The binder covers a patch of a LigA-related protein from Eubacterium where the end of a helix, rich in aromatic and aliphatic side chains, lies beside a long loop. The binder is a 72-residue miniprotein that meets this surface with its first and third helices. All structures and binding outcomes here come from computation, not experiment.

Target: MTVAEKIKQRRLQMIVHSAIYYILNDNIISDAQWSQWANELKVLQENYPETAAEVEYAEYFKDWDASTGFNLPINDEWALRKAEQLMKWRERSTSKRND

Starting binder: SEARRQRERFLRYREQLQAMVARAEAEGKSDEELGRLFAAFMKEVAREDGDAEILALLAHVFENLLKERRRQ

Each variant is built from the incumbent, the best design so far, and compared with it. Mutations always refer to the binder.

How does predicted affinity change with N64H and K67E?

Prediction: it holds steady, and the incumbent stays. On helix 3, histidine takes over asparagine's contact with target L24. K67E replaces a salt bridge to target E84 with a pairing of like charges, so that bridge may contribute little.

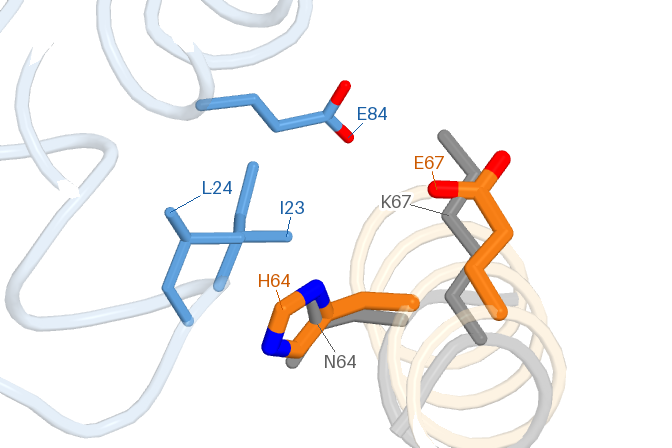
N64H and K67E near target I23, L24 and E84, with old side chains gray, new ones orange and target residues blue. Only one of the repeated predictions is pictured each time, with dashes for its possible hydrogen bonds; the discussion ignores those that don't recur across predictions.

Are A59G and H60A favorable for binding?

Prediction: yes, and both are carried forward. Position 59 has no lasting target contact either way. H60 rests against target I23, N75 and L80, while alanine keeps only I23. A smaller residue may let helix 3 settle more comfortably, though the two mutations are not tested separately.

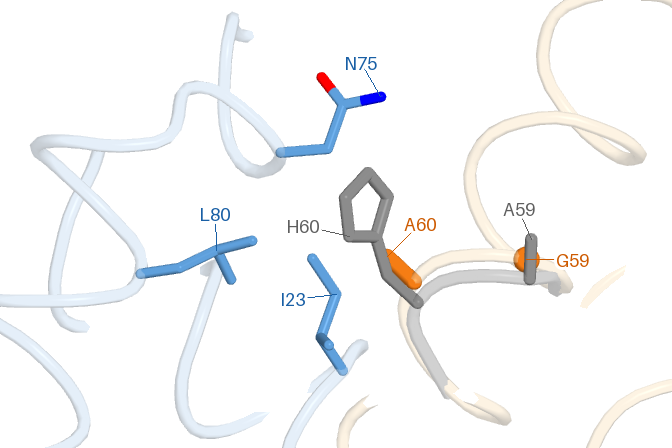
H60A and A59G, with target I23, N75 and L80.

Can I order R7H with L57I without losing binding?

Prediction: yes, binding should improve, and this becomes the incumbent. On helix 1, H7 keeps arginine's hydrogen bond and packing with target Y22, trading F70 for Y21 and T68. I57 retains leucine's contacts with target F70, I74 and N75 and adds I23. Binder I54 also reaches F70, while L11 leaves Y22. Both new side chains plausibly fit this largely hydrophobic surface better.

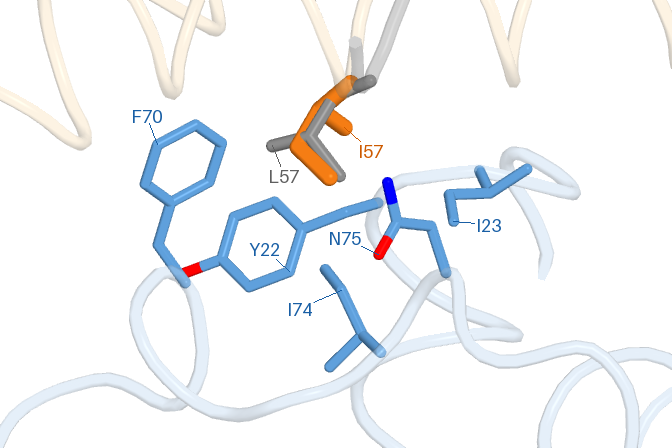
L57I among target Y22, I23, F70, I74 and N75.

What is the verdict on R4K and Q18E?

Prediction: neutral, so neither is kept. Lysine loses R4's hydrogen bond to the backbone of target S67, while E18 gains one to target N25, which glutamine only grazed. These helix 1 changes may cancel, or both may matter little.

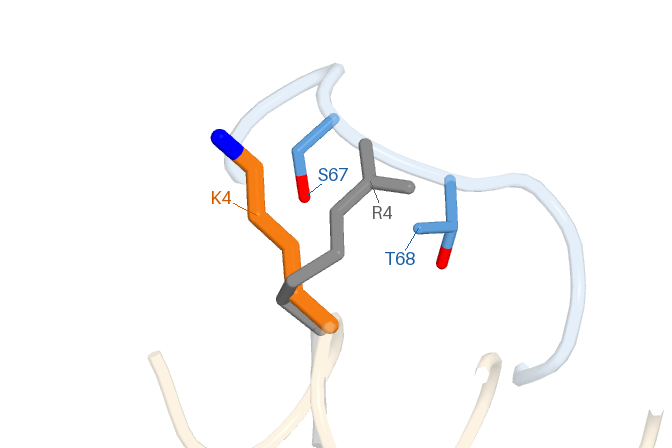
R4K beside target S67 and T68.

Does a variant with F10I and N64W bind better or worse?

Prediction: much worse. I10 still touches target Y22 and F70, and W64 adds target E84 to its L24 contact. Despite some new contacts elsewhere, binder Q6 and E53 lose their hydrogen bonds to target N71, and I54 leaves F70. Losing the aromatic ring or adding tryptophan's bulk could shift the helices.

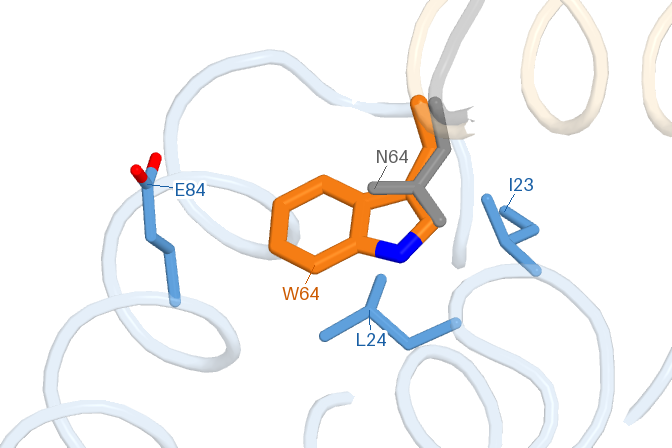
N64W with target I23, L24 and E84.

What would R14D and R71N do to binding?

Prediction: weaken it sharply. R14 hydrogen-bonds to target N25 and the backbone of Y21 and Y22, whereas the short aspartate hardly reaches N25. Position 71 has no stable target contact before or after, so R14D is the likelier cause. Arginine suits the end of a helix, where backbone carbonyls are free to accept hydrogen bonds.

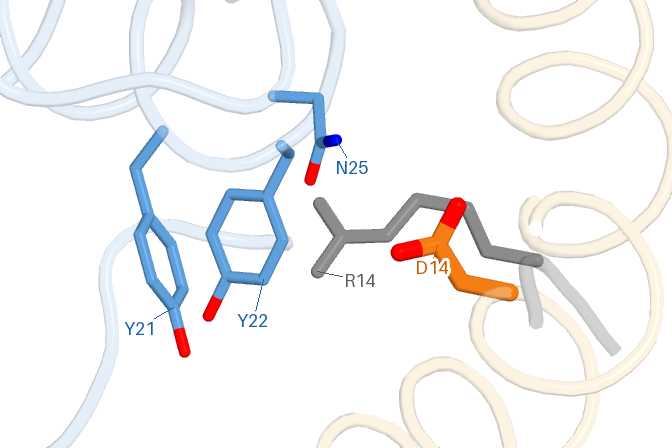
R14D near target Y21, Y22 and N25.

Which way does predicted affinity move with A3I and A60G?

Prediction: it falls steeply. Like alanine, I3 only skims the target loop. G60 gives up the methyl group that sat against target I23, and glycine may also loosen helix 3. Binder A56 gains a backbone hydrogen bond to target N75, but the bonds to N71 and I57's contact with I23 disappear.

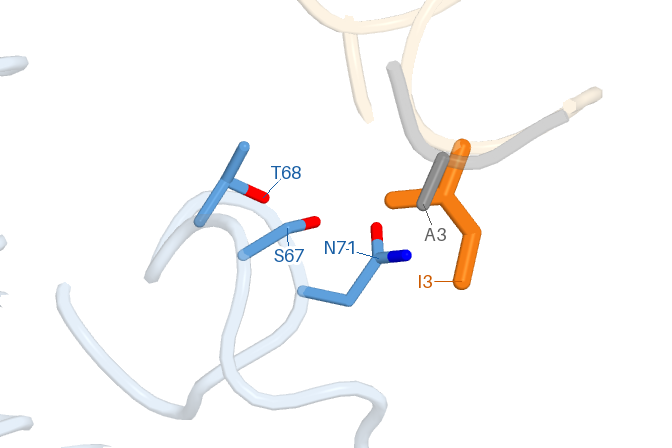
A3I beside target S67, T68 and N71.

Is combining F10W and V61N a favorable change?

Prediction: no, it is strongly unfavorable. W10 keeps the contacts with target Y22 and F70. N61 exchanges valine's hydrophobic contact with target I23 for hydrogen bonds to N25 and the Y22 backbone, and binder R14 loses its own bond to that backbone. Asparagine may compete with R14, or the larger ring may fit poorly.

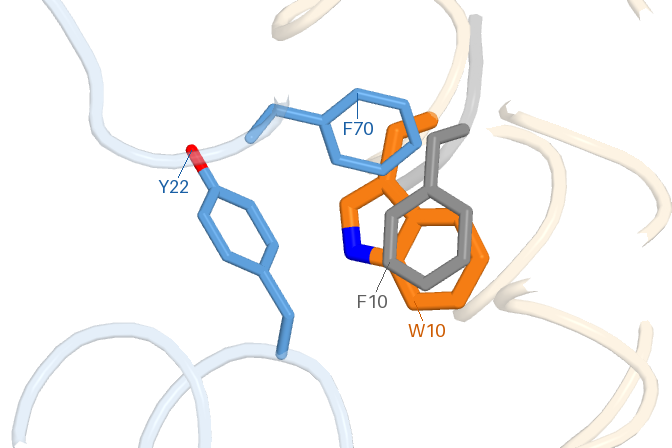
F10W against target Y22 and F70.

Is it safe to order A3V with L11F?

Prediction: no, binding likely drops a long way. Both positions start with only glancing contacts. V3 now lies against target T68, F11 against Y21 and Y22, and binder E53 adds packing with N71. These gains do not explain the decline.

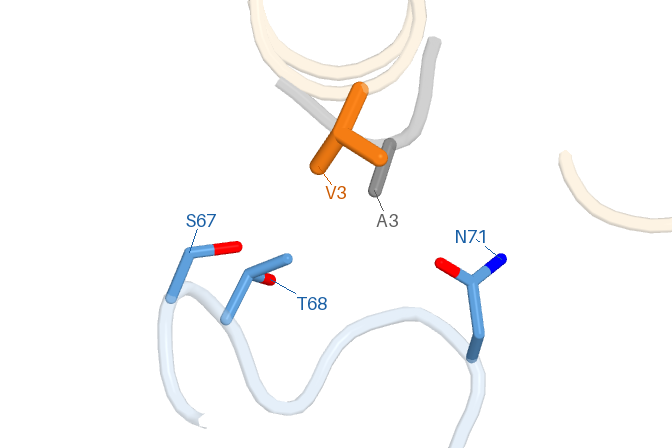
A3V with target S67, T68 and N71.

And the verdict on A3K with F10I?

Prediction: highly detrimental. K3 reaches target F70, and I10 keeps phenylalanine's partners, Y22 and F70. Binder H7 slides from T68 to F70, Q6 loses N71 and I54 loses F70. Those last losses also accompanied the earlier F10I variant, which casts suspicion on the shared mutation.

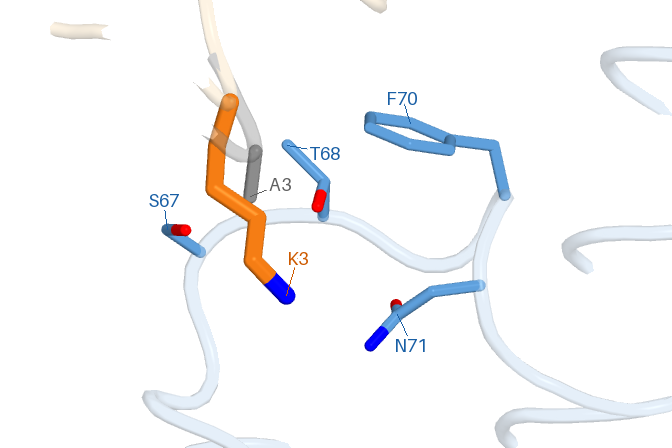
A3K near target S67, T68, F70 and N71.

Would the R14V and I57Y variant bind better or worse than the incumbent?

Prediction: far worse, and the model cannot place the binder reliably, so the new contacts are unknown. Valine cannot supply R14's side-chain hydrogen bonds, and tyrosine may be too large for I57's place among target I23, F70, I74 and N75.

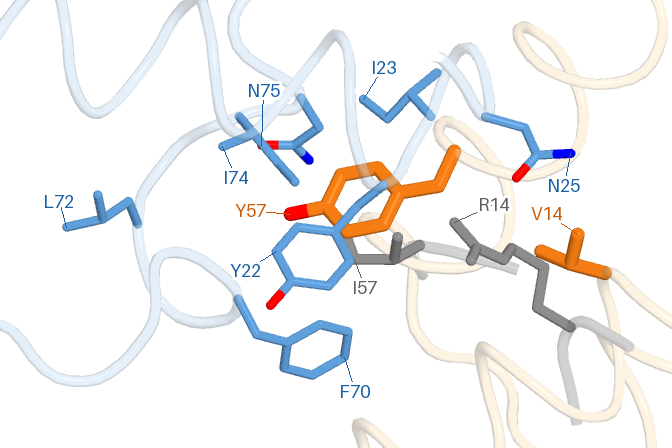
I57Y and R14V, with target Y22, I23, N25, F70, L72, I74 and N75.

Hypothetically, would A56E and V61I help or hurt?

Prediction: they hurt binding badly. E56 forms a hydrogen bond to target N75, which alanine only brushed, while binder I57 loses contact with that residue. I61 still meets target I23, but its extra carbon may crowd a snug site.

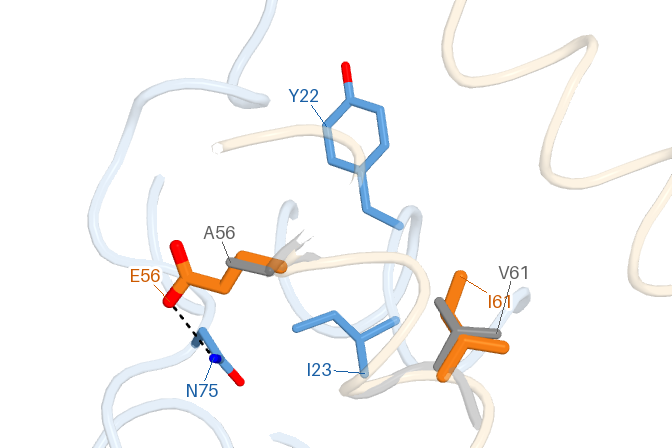
V61I and A56E near target Y22, I23 and N75.

What happens to predicted affinity with E53R and A56E?

Prediction: it rises, and this variant becomes the incumbent. E53 offered a hydrogen bond to target N71. R53 instead lies along F70 and N71 and hydrogen-bonds to N75 and the backbone of F70 and L72, a natural role for a long donor beside a loop. E56 again bonds to N75. Elsewhere, binder Q18 gains a bond to target N25 and I57 leaves I23. Since A56E works in this pairing, V61I looks the likelier problem in the previous variant.

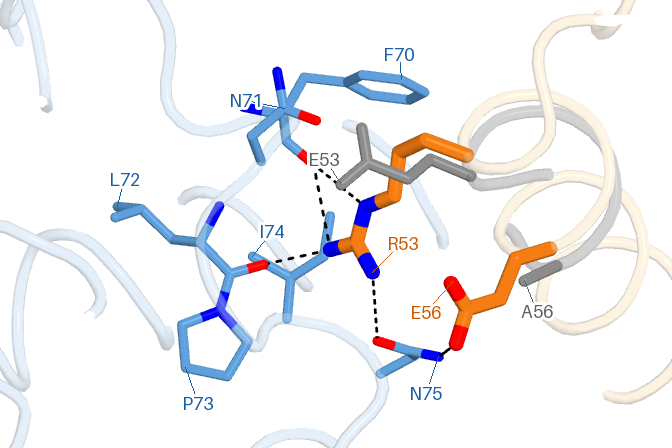
E53R and A56E along target F70, N71, L72, P73, I74 and N75.

Do F10L and I54N favor binding?

Prediction: no, they are very unfavorable, and no dependable bound arrangement emerges. F10 and I54 both contact target F70, and F10 also meets Y22. Removing a ring and making the other position polar probably undermines this hydrophobic cluster.

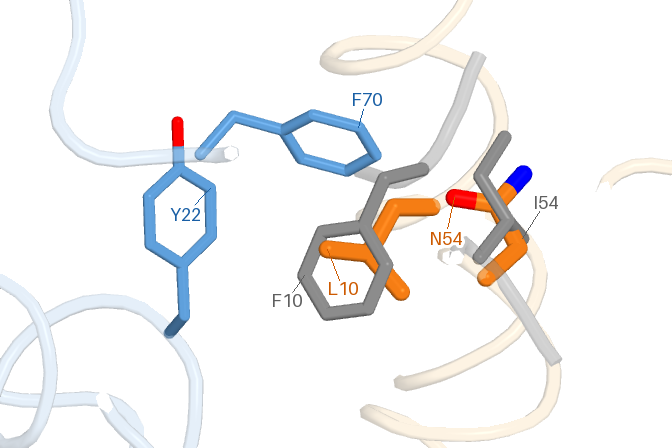
F10L and I54N, with target Y22 and F70.

Can I order Q18Y with I57W and expect binding to hold?

Prediction: no, binding likely drops. Y18 replaces a hydrogen bond to target N25 with packing. W57 keeps isoleucine's contacts, adds target I23 and bonds to the F70 backbone. Meanwhile binder R53 loses N71 and its backbone bonds to F70 and L72, suggesting that tryptophan displaces it.

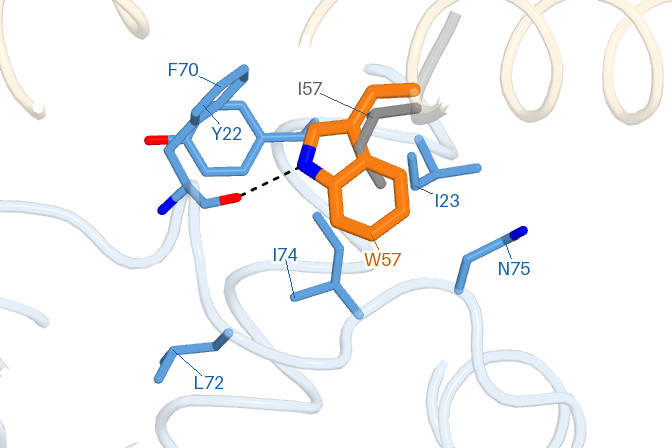
I57W among target Y22, I23, F70, L72, I74 and N75.

What is the verdict on H7F and F10Y?

Prediction: severely detrimental. F7 cannot make histidine's hydrogen bond to target Y22, and it swaps Y21 for F70. Y10 keeps phenylalanine's contacts and adds a bond to the Y22 backbone, while binder Q18 loses its bond to N25. The missing histidine bond or an awkward fit for the new hydroxyl could be responsible.

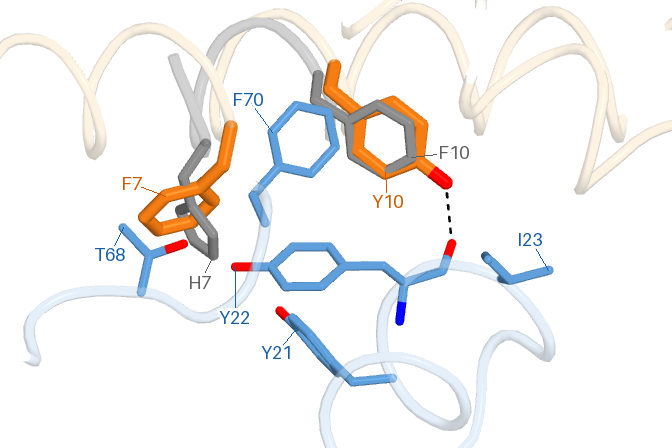
H7F and F10Y near target Y21, Y22, I23, T68 and F70.

The best design overall carries R7H, E53R, A56E, L57I, A59G and H60A. It is predicted to bind far better than the starting binder, with a confidently modelled interface.

Final binder: SEARRQHERFLRYREQLQAMVARAEAEGKSDEELGRLFAAFMKEVAREDGDARILEILGAVFENLLKERRRQ

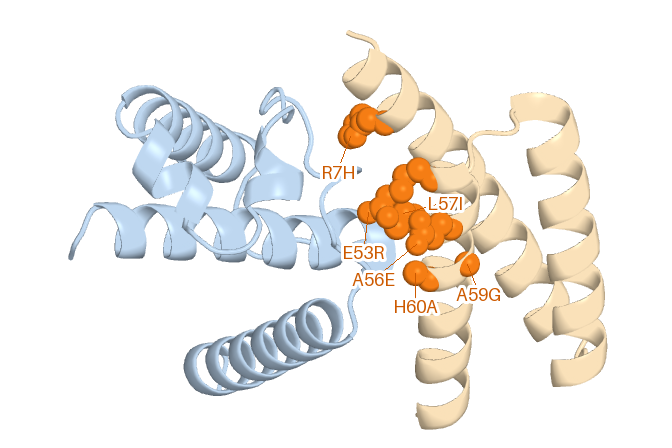
The final complex, with the target pale blue, the binder pale orange and side chains that differ from the start as orange spheres.

The predictions favor a close-fitting hydrophobic center against target Y22, I23, F70 and I74. The binder supplies it with phenylalanine at 10, isoleucines at 54 and 57, alanine at 60 and valine at 61. Around that center, they favor hydrogen bonders: H7 for target Y22, R14 for the helix end and N25, R53 for the loop backbone, and E56 for N75. The outlying positions 4, 64 and 67 tolerate at least some change.

The changes to avoid, all seen only in paired mutations, are replacing F10, shortening R14, enlarging A3, putting aromatics at 11 or 57, and altering V61. On this target, extra contacts alone are a poor guide to predicted binding, especially when they displace existing hydrogen bonds.